The site examined here, on a UspA-family nucleotide-binding protein from Halobacteria, posed a mixed chemical problem. Tryptophan and aliphatic side chains lay among acids and arginines, so a partner had to cover nonpolar surface while accommodating charges of both signs.

Target sequence: MSFETYLVPTDGSDPAEAAAERAFDLAAQCNASIHVLSVADDSVWAGIAQGDDTAEIRERLHERASNRALTLRKDAQDRGLDAIVAVRTGTPADEIVEYASTEPIDAIVMGTAGRGGLRRAIVGSVADKVVRTAPVPVMTVNTTTAEGDDPRPLATPTG

Starting design, an 88-residue minibinder: MSYEELAKILGLTESELLKIVVESNLNKLREYAKEKGLSEKQAKEIQRQFIIIVGKFKDEFGFEPSELFRFIEIIFKVLLKKIEKLAQ

The predicted pose of the binder on its target:
Amino acid sequence: MSFETYLVPTDGSDPAEAAAERAFDLAAQCNASIHVLSVADDSVWAGIAQGDDTAEIRERLHERASNRALTLRKDAQDRGLDAIVAVRTGTPADEIVEYASTEPIDAIVMGTAGRGGLRRAIVGSVADKVVRTAPVPVMTVNTTTAEGDDPRPLATPTG
Amino acid sequence: MSYEELAKILGLTESELLKIVVESNLNKLREYAKEKGLSEKQAKEIQRQFIIIVGKFKDEFGFEPSELFRFIEIIFKVLLKKIEKLAQ
Repeated sequence: MSFETYLVPTDGSDPAEAAAERAFDLAAQCNASIHVLSVADDSVWAGIAQGDDTAEIRERLHERASNRALTLRKDAQDRGLDAIVAVRTGTPADEIVEYASTEPIDAIVMGTAGRGGLRRAIVGSVADKVVRTAPVPVMTVNTTTAEGDDPRPLATPTG
Repeated sequence: MSYEELAKILGLTESELLKIVVESNLNKLREYAKEKGLSEKQAKEIQRQFIIIVGKFKDEFGFEPSELFRFIEIIFKVLLKKIEKLAQ
């Protein structure tokens, strides 16, 4: 019987944080380990410049991605879970699927929306692509679940 | 002077200032592309790339002016170099 290991991708958004909280609850119940994956998304600009022209952007995005992952790992560790961090640069869906293909991951737990603020979309483009192409089961966490069971951070005033 | 300070001096929200900066950069990209002999189709594609990238940075950084506007300037300069390469 293999030990259960959950991959928890994060982009730092509220939906990703909600999904991570569910993953941590499940991992605690199942005595599972956590891999927190953060992807520094360079998908729209990496092809227009290379080398030193965009080094500052790459470094800063990587640093932000790293900070998100470390924060989430700390949260998992505070709950007594075994958690490690991985940071990748690239297209989020592709990097998530690649990580699950090359590391000992049993399931992916992720939110249905990302930083783009998909207010009416049930499944964002990253989650949709991961669900269709992942080599392992994918659990999607929907922040619009029952209001009595999960008093999610409300849709506060959009700025 | 930071962009936040500039917005205050001009009586603008940061969102309004962002719109002005983006429109100014788009106009400059179009004009530079024409100066270098690129087609209108090429100029529009450069502008489209800029719009998409700025949207991504806004999503990532929100309105943290020191980071958002600095990275917009970097990509603007990168696209100026791309115009020069396409013209060669």

All structures were modelled, and every effect on binding is a prediction from them, not a measurement.

The binder initially presented helices 3 and 4 to the target's V44, W45, I48, I57 and L61, with salt bridges around this patch. Each trial modified the best design so far, termed the reference.

## Trial 1: Q49Y, K56A, D59Y

With Q49Y, K56A and D59Y in helix 3, predicted binding improved over the starting design. Tyrosine 49 lay against target I48, as glutamine had. Alanine 56 retained contact with target V44 but gave up the salt bridge to D41, and position 59 still only grazed target R115. Binder F61 gained packing on target D41 and W45 and a backbone hydrogen bond to R64, while binder I52 and E60 lost contacts. No mutation could be credited individually, and all were carried into the new reference.

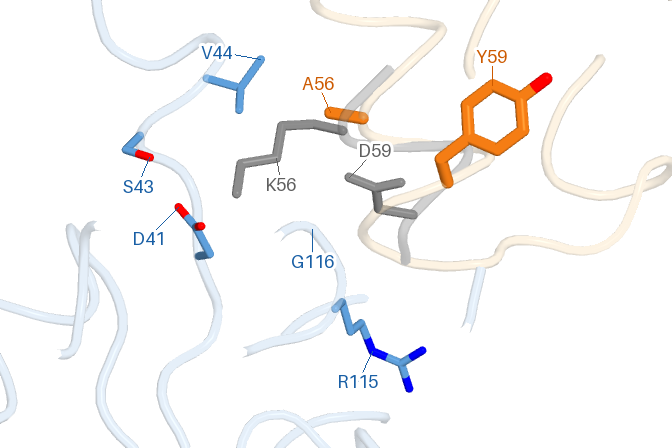
K56A and D59Y near target D41, V44 and R115, with old side chains gray, new ones orange and target residues blue. Dashes in these pictures mark polar contacts in a single prediction; the description keeps to bonds found in a majority of the models.

## Trial 2: F57L, F63L, V78A

The F57L, F63L, V78A mutant was classed as strongly affinity-reducing in the prediction, with no reliable bound arrangement. Binder F57 in helix 3 had rested on target W45 and I57, loop residue F63 on L61 and R64, and V78 in helix 4 on A49. Each replacement was smaller, possibly leaving the nonpolar interface underfilled.

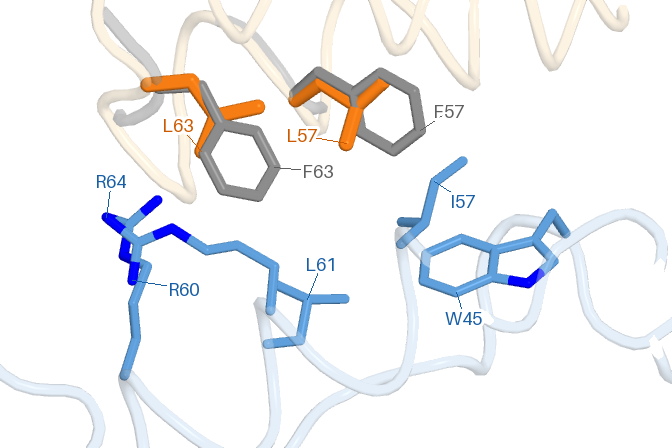
F63L and F57L, overlaid on the reference pose, near target W45, I57, L61 and R64.

## Trial 3: F57Y, F63E, I74F

When F57Y, F63E and I74F were introduced, modelled binding was greatly weakened. No dependable pose emerged. The mutations added a hydroxyl by target W45 and I57, a charge by L61, and bulk where binder I74 in helix 4 had met target E56 and I57. Any of these could have disturbed the fit.

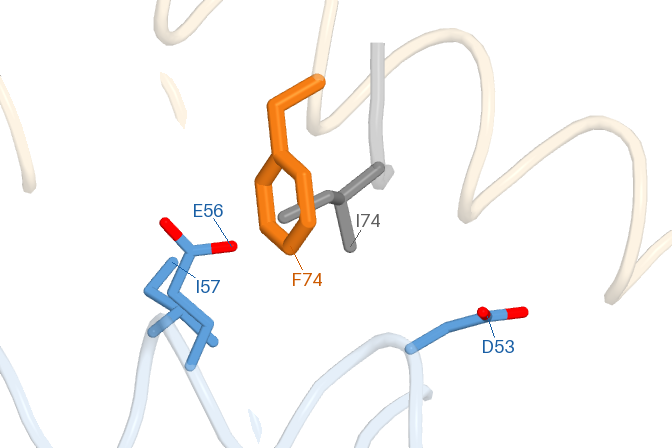
I74F beside target D53, E56 and I57.

## Trial 4: G62Q, L79Q

The G62Q and L79Q changes severely hurt predicted binding and left the binder's placement uncertain. Binder G62, only brushing target R64, may have allowed a loop conformation difficult for other residues. Binder L79 in helix 4 had covered target I48, a nonpolar partner less suited to glutamine.

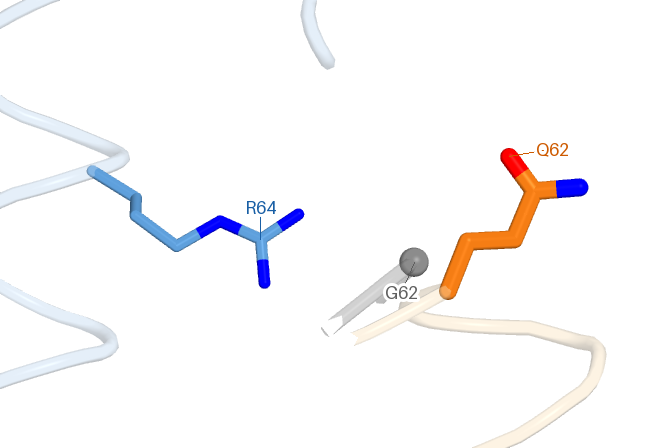
G62Q beside target R64.

## Trial 5: F61A, E67R

With F61A and E67R, computed binding deteriorated sharply, and no convincing complex formed. Alanine removed the helix 3 ring that had contacted target D41, W45 and L61. In helix 4, arginine replaced the glutamate paired with target R60, plausibly turning attraction into repulsion.

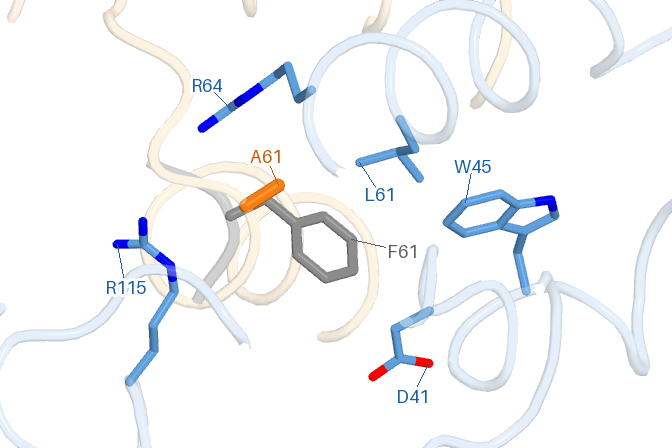
F61A, overlaid on the reference pose, near target D41, W45, L61 and R64.

## Trial 6: F57G, L79Y

The F57G, L79Y mutant was predicted to lose much of its affinity and could not be placed reliably. Glycine stripped away the side chain lying on target W45 and I57 and may have destabilized helix 3. Tyrosine, like glutamine earlier, altered the shape and polarity of the leucine facing target I48.

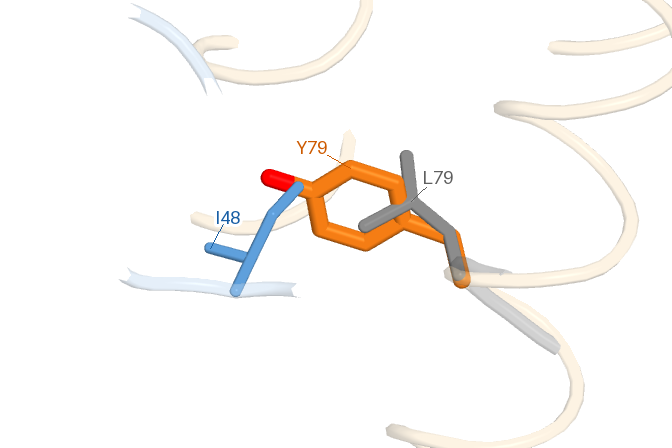
L79Y, overlaid on the reference pose, beside target I48.

## Trial 7: F61Y, F63Y

Introducing F61Y and F63Y greatly weakened predicted binding, leaving no trustworthy pose. Both binder phenylalanines had packed against target L61, and each gained only a hydroxyl. Aromatic character alone was apparently insufficient, perhaps because at least one position lacked room or a partner for the polar group.

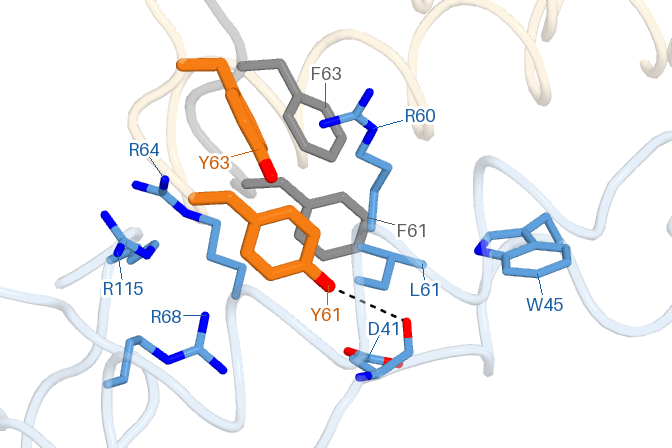
F61Y and F63Y near target W45, R60, L61 and R64.

## Trial 8: F61D, F71E

The F61D and F71E changes badly hurt modelled binding, and the complex was poorly defined. Binder F71 in helix 4 had lain across target E56, I57 and R60, and F61 against W45 and L61. Despite the nearby arginines, carboxylates were probably poor substitutes for rings covering nonpolar surface, since burying a charge is costly.

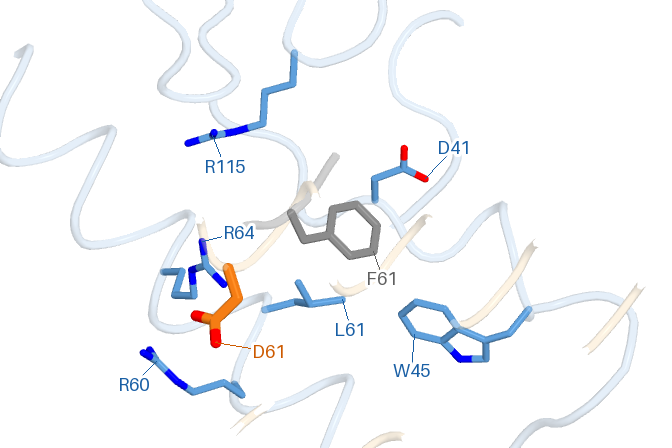
F61D, overlaid on the reference pose, near target D41, W45, L61 and R64.

## Trial 9: S15E, F61M, F71K

With S15E, F61M and F71K, predicted binding fell steeply and no clear pose remained. Binder S15 in helix 2 had made no persistent target contact. Methionine kept position 61 nonpolar but lacked a flat ring, while lysine brought charge toward target I57 and R60. Lost ring packing was again a plausible cause.

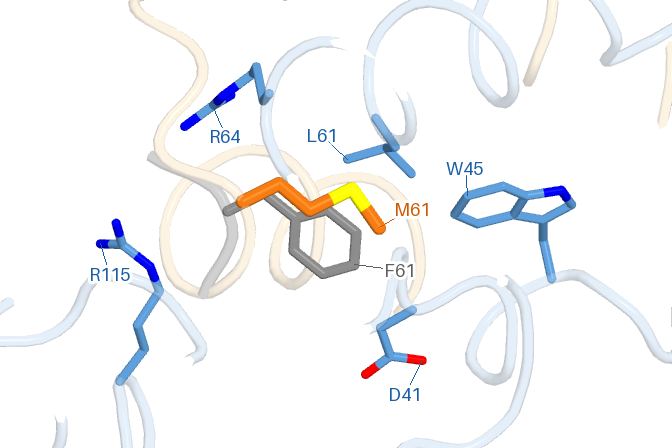
F61M, overlaid on the reference pose, near target D41, W45, L61 and R64.

## Trial 10: I53S, F57Y

The I53S, F57Y mutant ranked as strongly affinity-reducing in the calculation, without a credible binding mode. Binder I53, a helical turn from F57, had covered target V44, W45 and I48. Small, polar serine could hardly do likewise, and both mutations put hydroxyls at positions facing that tryptophan.

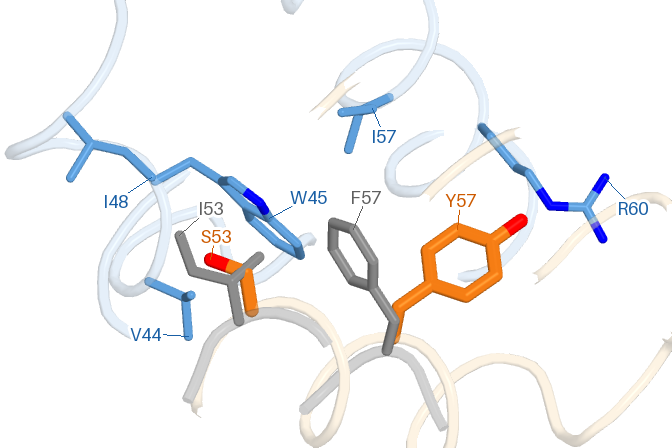
I53S and F57Y near target V44, W45, I48 and I57.

## Trial 11: Y49H, F57L

When Y49H and F57L entered the reference, expected binding was much weaker and the pose uncertain. Histidine offered target I48 a smaller, more polar ring. Leucine remained hydrophobic but may not have spanned target W45 and I57 as phenylalanine had.

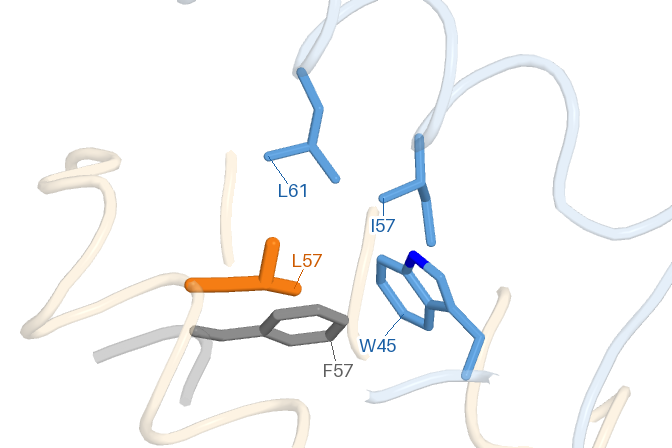
F57L near target W45, I57 and L61.

## Trial 12: F57M, K81E

The F57M and K81E changes were highly damaging to predicted binding, yielding no dependable complex. Flexible methionine replaced the rigid ring against target W45 and I57. Glutamate in helix 4 reversed the charge that had formed a salt bridge with target D53, so either mutation could have been responsible.

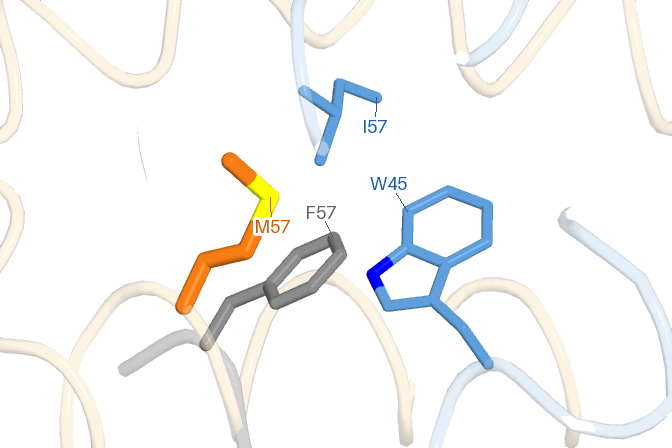
F57M beside target W45 and I57.

## Trial 13: A56W, F71Q

With A56W and F71Q, modelled binding deteriorated greatly, and the binder found no reliable position. Tryptophan may have crowded target V44, which alanine had touched. Glutamine removed the ring over target I57 without adding charge, suggesting that charge was not the only difficulty for replacements of binder F71.

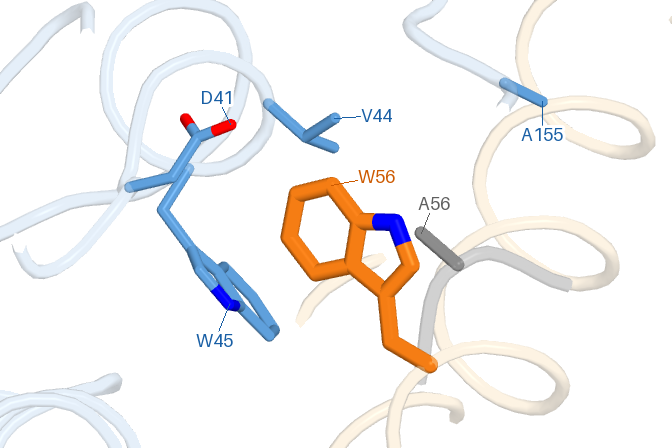
A56W near target D41, V44 and W45.

## Trial 14: N27K, F57L

The N27K, F57L mutant was classed as far lower in predicted affinity, again without a well-defined pose. Because binder N27 in helix 2 had no lasting target contact, suspicion fell mainly on losing the ring against target W45 and I57. An effect of lysine on the binder's fold could not be excluded.

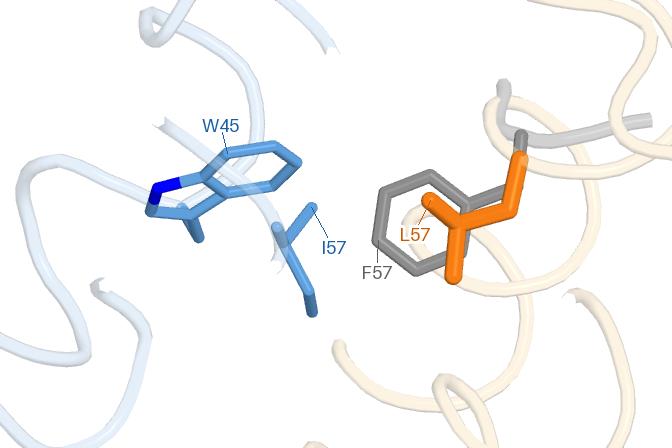
F57L next to target W45 and I57.

## Trial 15: T13D, Y59Q

When T13D and Y59Q were introduced, predicted binding improved. Binder loop position 13 stayed clear of the target, and glutamine 59 lost tyrosine's marginal contact with target R115. Binder I52 regained target V44, and binder E60 recovered its packing on L61 and backbone hydrogen bond to R64. Conversely, binder I53 left target V44, and F61 left D41 and W45. These exchanges did not clearly explain the gain. The variant became the reference.

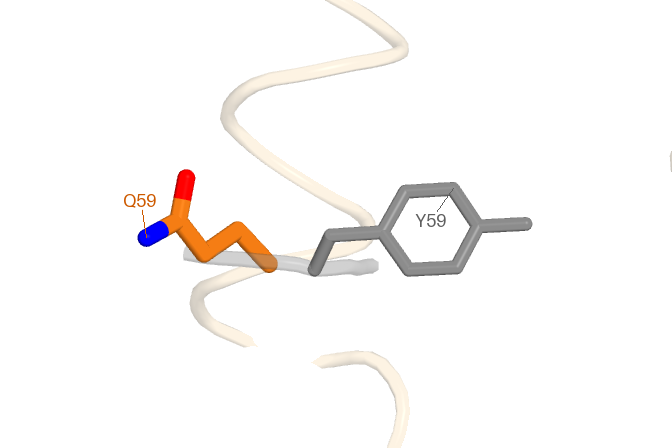
Y59Q, with no target residue near enough to be shown.

## Trial 16: Y49Q, P65S

The Y49Q and P65S changes helped predicted binding, and both were retained. The restored glutamine still packed on target I48, indicating that this contact needed no ring. Binder loop position 65 made no stable target contact with either residue. Binder Q59 gained a backbone hydrogen bond to target R115, while F61 lost contact with target I57. Removing proline may have let the loop adjust, although its effect was not isolated.

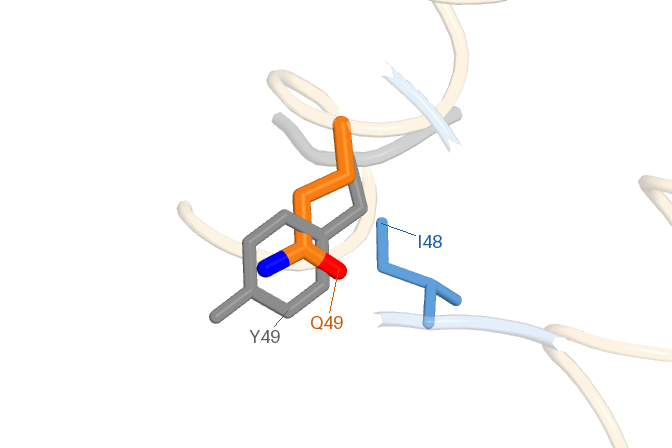
Y49Q beside target I48.

## Requirements of the site

The trial 16 design was the best overall, with a confidently modelled interface and predicted binding far better than at the start. Its net mutations were T13D, K56A, D59Q and P65S.

Final sequence: MSYEELAKILGLDESELLKIVVESNLNKLREYAKEKGLSEKQAKEIQRQFIIIVGAFKQEFGFESSELFRFIEIIFKVLLKKIEKLAQ

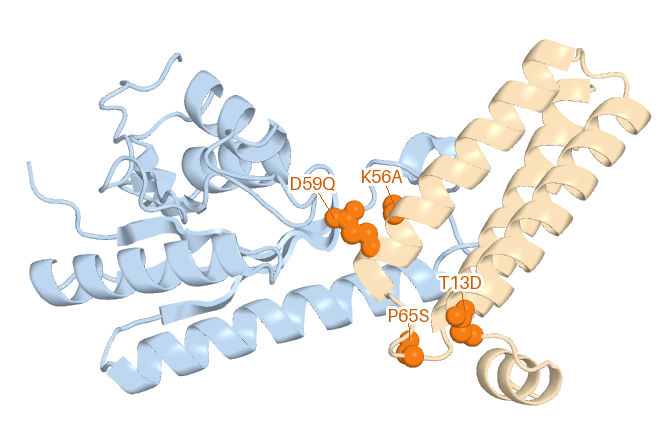
The final complex, with the target pale blue, the binder pale orange and side chains differing from the start as orange spheres.

The predictions favored phenylalanine at binder position 57 against target W45 and I57, at 61 against R60, L61 and R64, and at 71 against E56, I57 and R60. Aliphatic binder residues completed this surface: I52 and I53 by target V44, I74 and I75 on I57, and V78 on A49. Around it, binder E60 paired with target R64, R68 and R115, E67 with R60, R70 with E56, and K81 with D53. Glutamine suited binder positions 49 and 59, and the salt bridge from binder K56 was dispensable.

Since mutations were always combined, individual requirements remained inferences. Within that limit, the predictions favored preserving the binder's G62, F63 and L79, and avoiding reversed charges at 67 and 81 or smaller, more flexible or more polar replacements for its central phenylalanines, even tyrosine.